Nuclear Transport Factor 2 and a Small Helical Binder: A Walk Along the Interface

The surface we look at today is a patch where the edge of a helix, a few strands and some loops come together. It is a mixed neighborhood: greasy side chains sit in the middle, and charged ones of both signs stand around them. The protein is nuclear transport factor 2 from metazoans, which carries the small GTPase Ran into the nucleus. Our binder is a minibinder of 89 residues, a bundle of helices. Every structure and every effect on binding I describe comes from a prediction model, and none of it has been measured at the bench.

Here is the target: MADQGSQFVTQYYTVFDNDRTQLGRFYTNVSKLSFEGDEFQGPDAIRAKLVGLPFKKVTHVISTVDCQITVDNKLLIAVLGQLKTDDDPPHSFFEIFSIGEENGSFMILNDIFRLSLHTM

And here is the binder we start from: GRGEVERRLEALERLIARYPDAKELGEEGLPLVFALWRQVNAIARLDPSEAQYERMRALLERVVDAEKAERMVDGAREVVEVLRAQRAQ

Predicted complex (target, then binder):
């Protein structure tokens, strides 16, 4: 369970950090992303949002991964880490995933991302 | 409508005015960029004119380099195109 959650997060961020254009495969037509409060649904809109993030280079540095099996048999994953973009200073983030299984593959159903501890 | 686009452009300009030396601040870089990008995306969803897109780009260039400003605007336009395609289905 925790091993499966850590494996998923590593796979997802590896794809994210190497080629964001490939992220649509992790989402379904009913999947929702909340990114800094903006909501998107479905793999095309979610991919367009993540590809459109205004940086060329990105690295997710994982600090902690917490994982639970929900009462309806999904994986609930909470990630704490640092986001390193271009030549900017790193910033803390959290990301929450709800993961279901579709045809033997893990798929993100819910995704909540926010930078932590910083205000504008 | 047109009034809402103008109100959001004024809000974007006020946000930018709080950070006249943002390019030099470093530590406020990514949070500021995300805050700016949220405003740009909100405006793009209201179907601004080309002149209004140019004004957004010019405002952004006060605080980020031209390449980053262009990426923000182009990214927001692509998201809007996808959202409109979803509605047409």
């Amino acid at each position: 369970m925790a091993d499966q959650g850590s494996q998923f997060v590593t796979q997802y961020y590896t794809v994210f950090d190497n080629d964001r254009t490939q992220l649509g495969r992790f989402y379904t037509n009913v999947s929702k992303l909340s990114f800094e409060g903006d909501e998107f649904q479905g793999p095309d809109a979610i991919r367009a949002k993540l590809v459109g993030l205004p940086f060329k280079k990105v690295t997710h540095v994982i600090s902690t991964v917490d994982c639970q099996i929900t009462v309806d048999n999904k994986l609930l994953i909470a990630v704490l880490g640092q986001l390193k973009t271009d030549d900017d200073p790193p910033h803390s983030f959290f990301e929450i995933f709800s993961i279901g299984e579709e045809n033997g593959s893990f798929m993100i159903l819910n995704d909540i991302f926010r930078l932590s501890l910083h205000t504008m | 409508g047109r009034g809402e686009v103008e109100r959001r452009l004024e809000a974007l300009e006020r946000l930018i005015a709080r950070y006249p030396d943002a390019k030099e601040l470093g530590e406020e870089g990514l949070p500021l960029v995300f805050a700016l990008w949220r405003q740009v995306n909100a405006i793009a969803r209201l179907d601004p004119s080309e002149a209004q897109y140019e004004r957004m780009r010019a405002l952004l260039e006060r605080v980020v380099d031209a390449e980053k400003a262009e990426r923000m605007v182009d990214g927001a336009r692509e998201v809007v195109e996808v959202l409109r395609a979803q509605r047409a289905q």

The binder reaches the target mostly with its second and fourth helices. On the second, L30 and P31 rest against the target's H91 and L115, while F34 sits among F35, E36, F55 and L115. W37 lies over G52, L53 and P54, and R38 hydrogen-bonds to the backbone of E36. On the fourth, E67 pairs with the target's K56, K68 pairs with D86, and V79 and V82 lean on the helix that carries D44, A45 and A48. I'll take the changes one at a time, each made on the best design so far, which I call the parent.

The first candidate carries W37Q, in the second helix. By the model it is much more likely to bind, and it becomes the parent. The tryptophan lay flat against G52, L53 and P54. The glutamine keeps P54 and hydrogen-bonds to the backbone of G52. A plausible reason is that a polar side chain can satisfy that exposed backbone, which a greasy ring does not. Two contacts from the fourth helix, R71 on K56 and V82 on A48, drop out, apparently without harm.

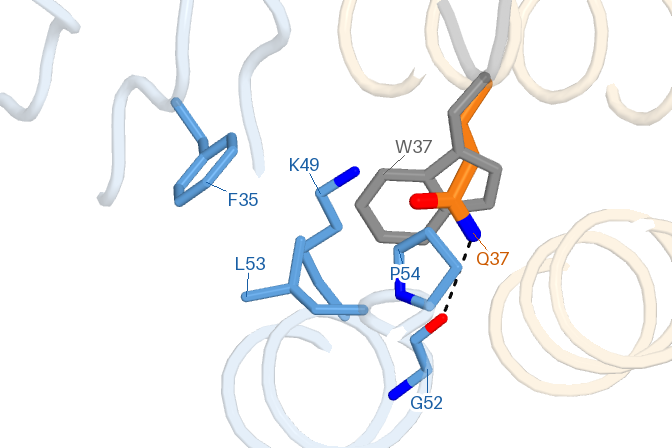
W37Q on the binder, old side chain in gray and new one in orange, with the target's F35, K49, G52, L53 and P54 in blue. Each close-up shows one of several predicted models, with close polar atoms joined by dashes; some don't hold up in repeat predictions, and the text doesn't count them.

Next is L30Y, near the start of the second helix. Predicted affinity falls sharply, so the parent stays. The leucine sat against the target's H91 and L115. The tyrosine gives up both and settles by F55, T85 and D88 instead. Tyrosine is larger and carries a polar hydroxyl, so it probably fits poorly where a compact greasy side chain was at home.

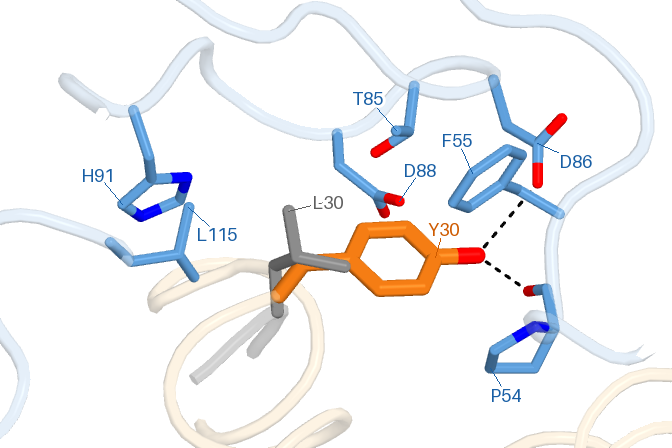
L30Y on the binder, with the target's P54, F55, T85, D86, D88, H91 and L115.

The next candidate has I16V, in the first helix. It is predicted to be harmless, with no real gain or loss, and the parent is kept. Neither side chain has a lasting contact with the target. The two are both greasy and differ little in size, so a flat result is what one would expect from a position away from the interface.

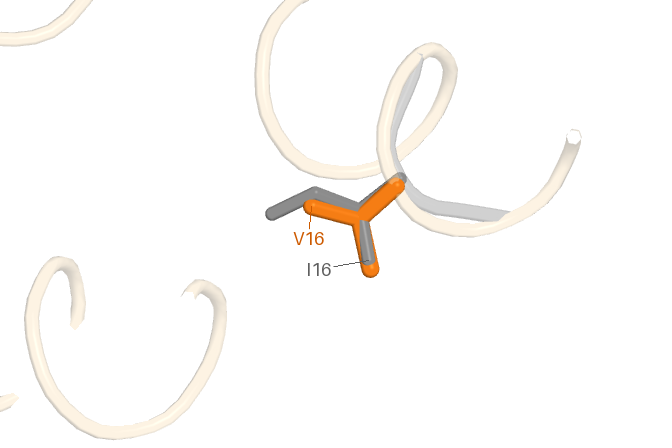
I16V on the binder, with no target residue close enough to draw.

Now M72I, in the fourth helix. The model sees essentially no difference, and the parent remains. Methionine rests on the target's P54, and isoleucine does the same. Around it, Q37 trades its contact with P54 for a hydrogen bond to K49, and R71 picks up one to the backbone of L53. My inference is that P54 accepts either greasy side chain.

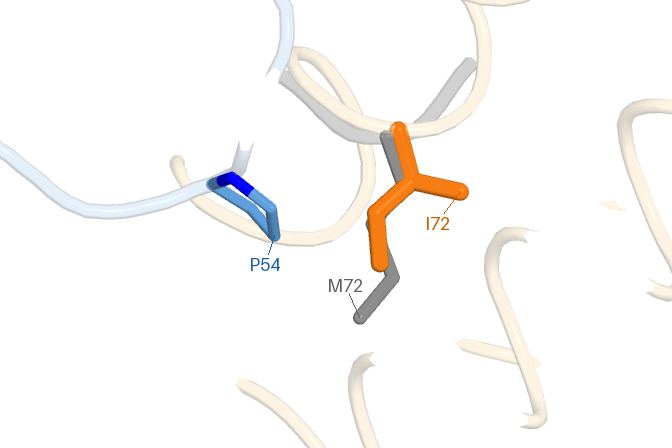
M72I on the binder, with the target's P54.

Two changes come together in the next candidate, F34W+K68L. It is computed to be strongly unfavorable, and we go back to the parent. The phenylalanine at 34 touches F35, E36, L53, F55, L83, F113 and L115. Tryptophan keeps most of that set but swaps L53 for P54. At 68, the lysine's salt bridge with D86 and its hydrogen bond to the backbone of P54 disappear, and leucine lies on P54, F55 and K56 instead. New salt bridges appear elsewhere, including R38 with E36, yet they don't rescue the prediction. A bulkier ring and a lost positive charge could each be to blame, and this pair can't tell us which.

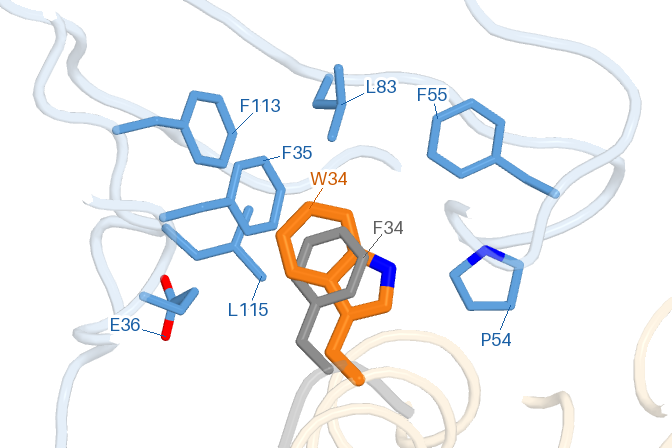
F34W on the binder, with the target's F35, E36, P54, F55, L83, F113 and L115.

V79I follows, further along the fourth helix. Predicted affinity hardly moves, and the parent stands. Valine touches the target's F40, A48 and K49, and isoleucine touches exactly the same three. The likely reading is that one more carbon on a greasy side chain is tolerated here but brings no new partner.

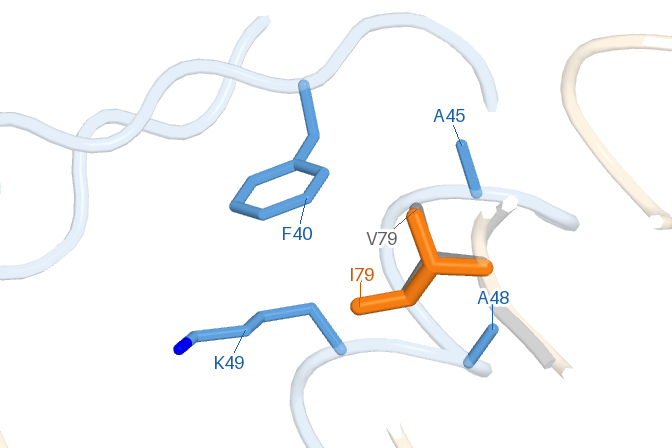
V79I on the binder, with the target's F40, A45, A48 and K49.

Then comes G75E, also in the fourth helix. The candidate is less likely to bind, by the model, so the parent is unchanged. The glycine only grazes G52. Glutamate reaches further, lying on K49 and G52 and forming a salt bridge with K49. On paper that looks attractive, but Q37 loses both its hydrogen bond to the backbone of G52 and its contact with P54. Perhaps the larger side chain crowds Q37, so that the new charge pair comes at the expense of an older contact.

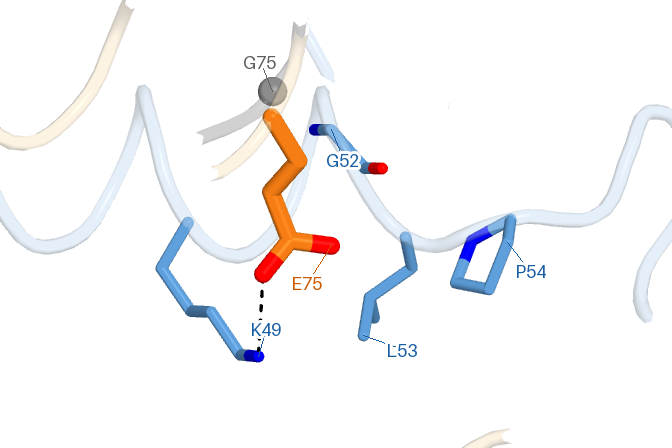
G75E on the binder, with the target's K49, G52, L53 and P54.

Back to the second helix for F34H. This is predicted to be very harmful, and the parent holds. The phenylalanine was buried among F35, L53, F55, L83, F113 and L115, beside E36. For the histidine, the model can't settle on a reliable placement, so I can't list contacts for it. Histidine is aromatic too, but smaller and more polar, which probably suits such greasy surroundings badly.

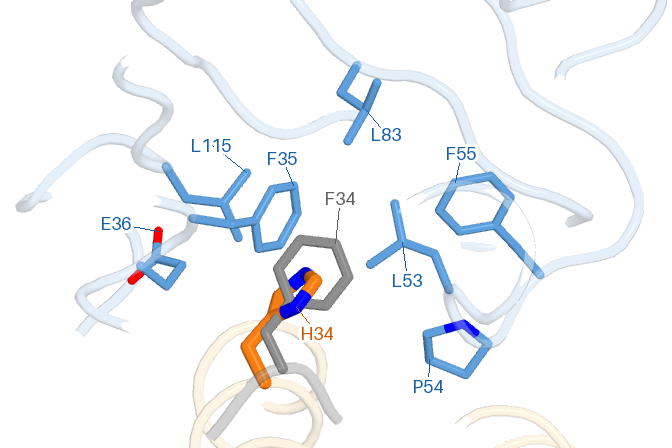
F34H on the binder, with the target's F35, E36, L53, P54, F55, L83 and L115.

The next candidate pairs R38Q+Q86Y. Its predicted affinity drops a long way, and the parent is retained. The arginine hydrogen-bonds to the backbone of E36 and lies against D38. The glutamine manages both of those and even adds a hydrogen bond to D38. What it lacks is the positive charge, which may matter beside two acidic residues. Q86 had only loose contact with D44 and A45, and the tyrosine has only loose contact with N29. With two changes at once, the loss can't be assigned to either.

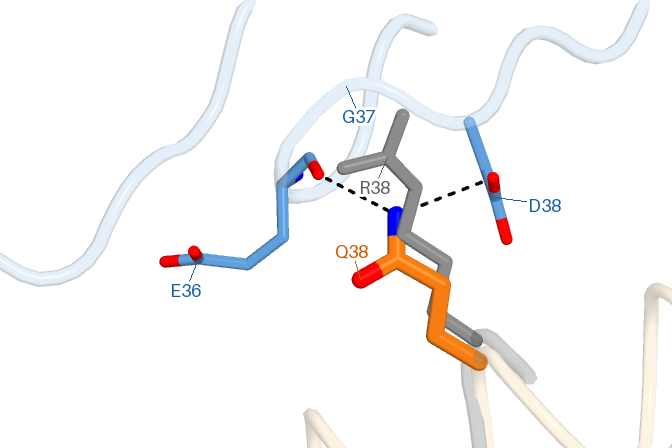
R38Q on the binder, with the target's E36, G37 and D38.

Position 37 returns with Q37F. This one is computed to be unfavorable, and the parent stays in place. Phenylalanine covers G52, L53 and P54, much as the original tryptophan did, but the hydrogen bond to the backbone of G52 is gone. R38 also loses its contact with D38. Taken with W37Q, the likely lesson is that more greasy contact here doesn't make up for losing the polar one.

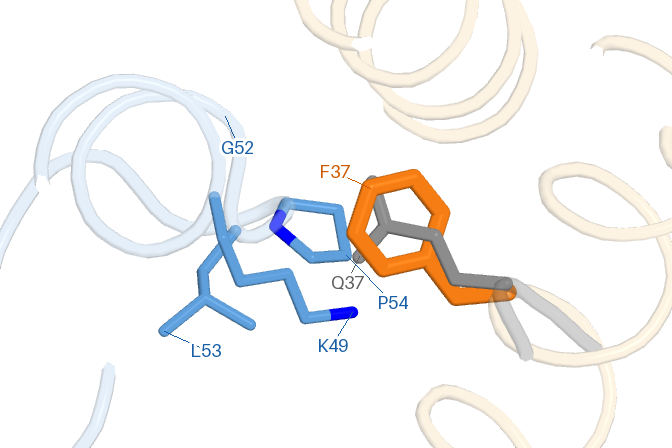
Q37F on the binder, with the target's K49, G52, L53 and P54.

N41E+E78G is the next candidate, one change in each of the two main helices. By the model it is much more likely to bind than the parent, and both changes are carried forward. N41 made a hydrogen bond to the target's D38. E41 instead forms a salt bridge with K49 and lies against it, although its negative charge now sits near that of D38. At 78, glutamate and glycine alike only brush A48. Elsewhere, K68 gains a salt bridge with D88, and R71 a contact with K56. The new pairing with K49 is a reasonable explanation, but since E78G came along, I can't give E41 the credit alone.

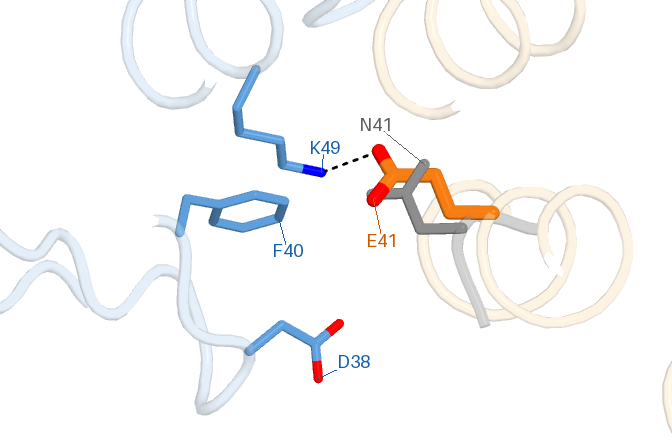
N41E on the binder, with the target's D38, F40 and K49.

On this new parent, the candidate is Q37F+R38N. Predicted affinity falls steeply, and the parent is kept. Phenylalanine again spreads over K49, G52, L53 and P54 without the hydrogen bond to the backbone of G52. R38 had a hydrogen bond to the backbone of E36 and a salt bridge with D38. Asparagine keeps only hydrogen bonds, to D38 and K49. It is shorter and uncharged, so the lost arginine may well add to the harm already predicted for Q37F, though the pair doesn't separate the two.

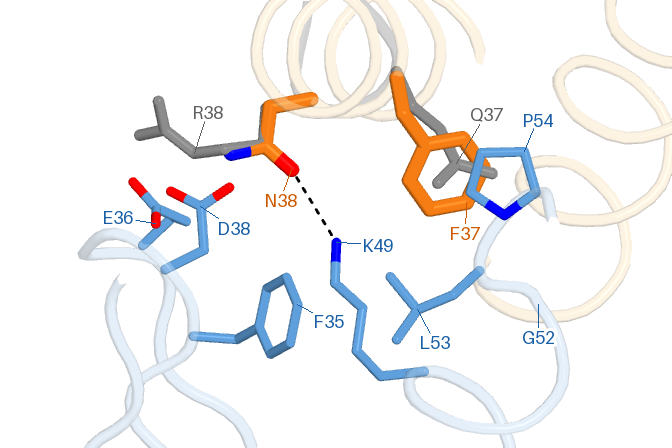
Q37F+R38N on the binder, with the target's F35, E36, D38, K49, G52, L53 and P54.

E28D takes us to the loop just before the second helix. The change is predicted to be harmless, and the parent doesn't move. The glutamate has no lasting contact with the target, and the aspartate comes only loosely near H91. The charge is the same and the side chain a little shorter, so little is likely to change.

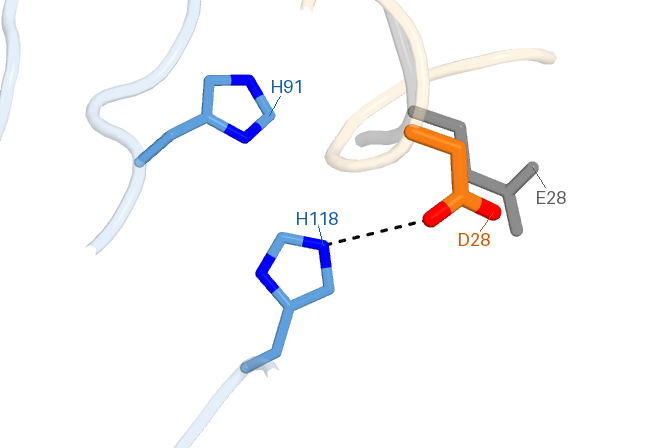
E28D on the binder, with the target's H91 and H118.

Next, A42R in the second helix. The model scarcely distinguishes it from the parent, which stays. The alanine touches nothing on the target, while the arginine forms a salt bridge with D38. That sounds like a gain, but R38 gives up its own salt bridge with D38 and its hydrogen bond to the backbone of E36, and pairs with the E36 side chain instead. Presumably two positive side chains are sharing the same few acids, and the exchange comes out even.

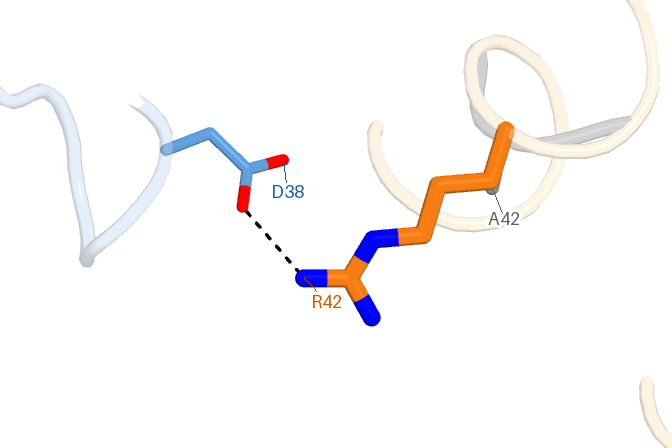
A42R on the binder, with the target's D38.

A51E sits in the third helix. Predicted binding is level with the parent, and nothing is carried forward. Neither the alanine nor the glutamate makes a lasting contact with the target. Even a change from small to charged seems to matter little this far from the partner.

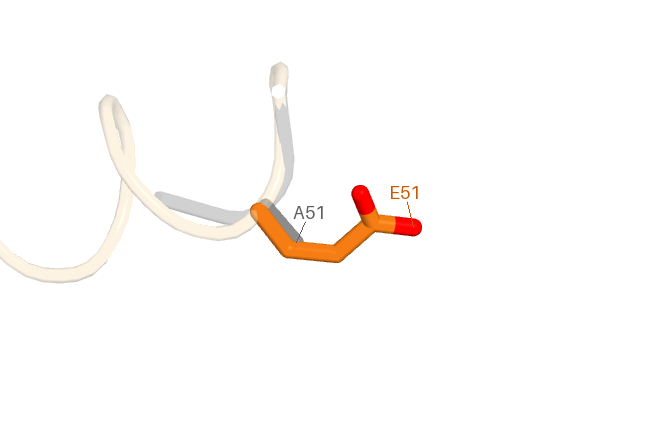
A51E on the binder, with no target residue close enough to draw.

The next candidate is L46E+M72I. It comes out even with the parent, by the model, so we don't adopt it. Position 46 has no steady partner on the target with either residue. Isoleucine at 72 again rests on P54, as methionine does. K68 exchanges its salt bridge with D88 for a hydrogen bond to the backbone of P54, with no visible effect on the prediction.

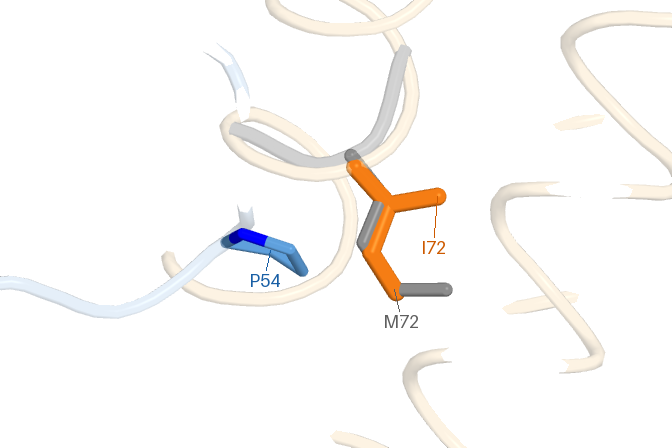
M72I on the binder, with the target's P54.

L9I is in the first helix. The model calls it neutral, and the parent is untouched. Leucine and isoleucine are equally greasy and the same size, and neither meets the target, so the interface gives no reason to expect a difference.

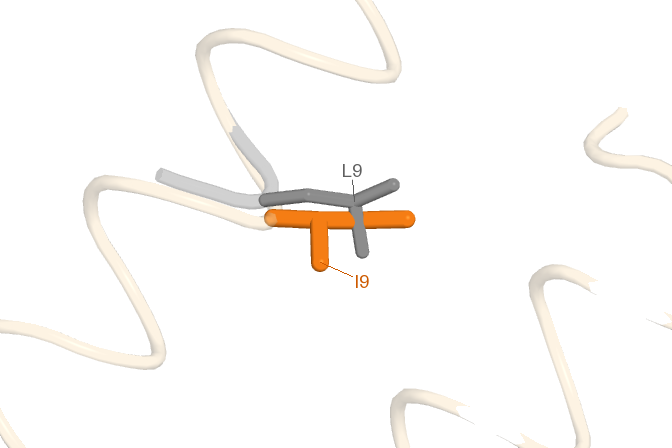
L9I on the binder, with no target residue close enough to draw.

Here is M72I by itself, on the current parent. Again the change is predicted to be harmless, without being helpful, and the parent remains. The contact with P54 survives. F34 loses its touch on L53, and K68 turns from D88 to P54. The likeliest reading is the earlier one: what P54 needs is a greasy neighbor, and either shape will do.

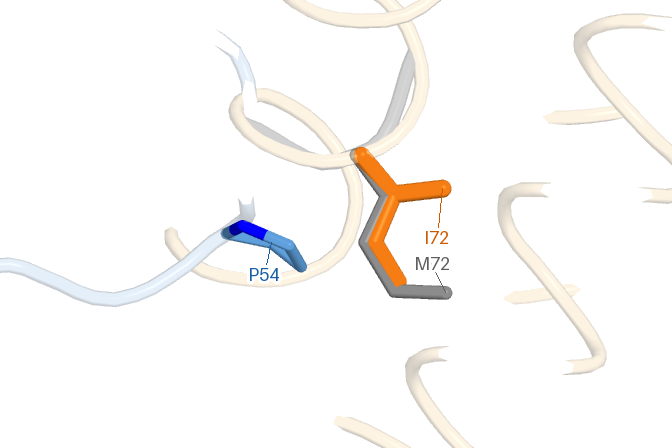
M72I on the binder, with the target's P54.

And now Q37E+R38K. This candidate is less likely to bind, by the model, and the parent is kept. The glutamate forms a salt bridge with K49 but drops the hydrogen bond to the backbone of G52 and the contact with P54. The lysine holds on to the backbone of E36 and the salt bridge with D38, so it replaces the arginine fairly well. That makes position 37 the likelier source of the loss, though the two changes were never tried apart. K49 also already has a partner in E41, so a second negative charge may add little.

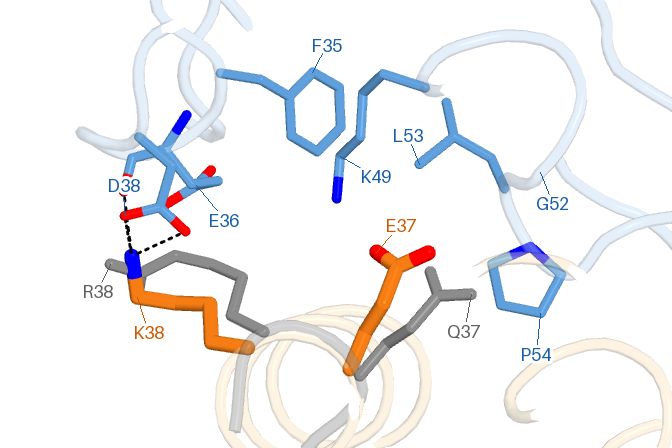
Q37E+R38K on the binder, with the target's F35, E36, D38, K49, G52, L53 and P54.

So the best design is the start plus W37Q, N41E and E78G, and by the model it is much more likely to bind than the binder we began with: GRGEVERRLEALERLIARYPDAKELGEEGLPLVFALQRQVEAIARLDPSEAQYERMRALLERVVDAEKAERMVDGARGVVEVLRAQRAQ

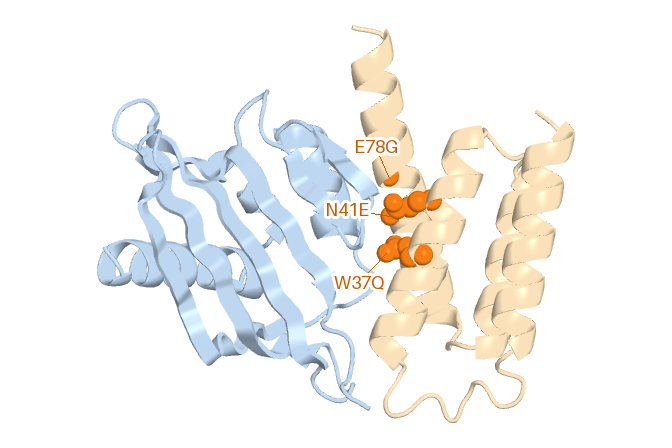
The whole final complex, target in pale blue and binder in pale orange, with the side chains that differ from the start as orange spheres.

What, then, does this target want from a binder, as far as the predictions go? In the greasy center, around F35, F55, H91 and L115, they favor a leucine at 30 and a phenylalanine at 34. Tyrosine at 30 and histidine at 34 are both predicted to be very harmful, and tryptophan at 34 is suspect, though it was tried only alongside K68L.

At 37, beside G52 and P54, the predictions favor glutamine, a neutral polar side chain that can reach the backbone of G52. Tryptophan and phenylalanine cover more surface and still do worse, and glutamate also fares poorly, though only in company with R38K. At 38, facing E36 and D38, a long, positively charged side chain looks wise. Glutamine and asparagine both appeared in poor candidates, but never alone.

Near K49, a glutamate at 41 is promising, with the credit shared with E78G. Adding one at 75 is predicted to hurt, so a salt bridge is worth little if it disturbs a good neighbor. At 72 and 79, the predictions ask only for a greasy side chain, methionine or isoleucine against P54 and valine or isoleucine against A48. Keeping K68 positive near D86 and D88 is sensible but not proven separately. Positions 9, 16 and 51, which stay clear of the target, offer little to gain from the changes tried here.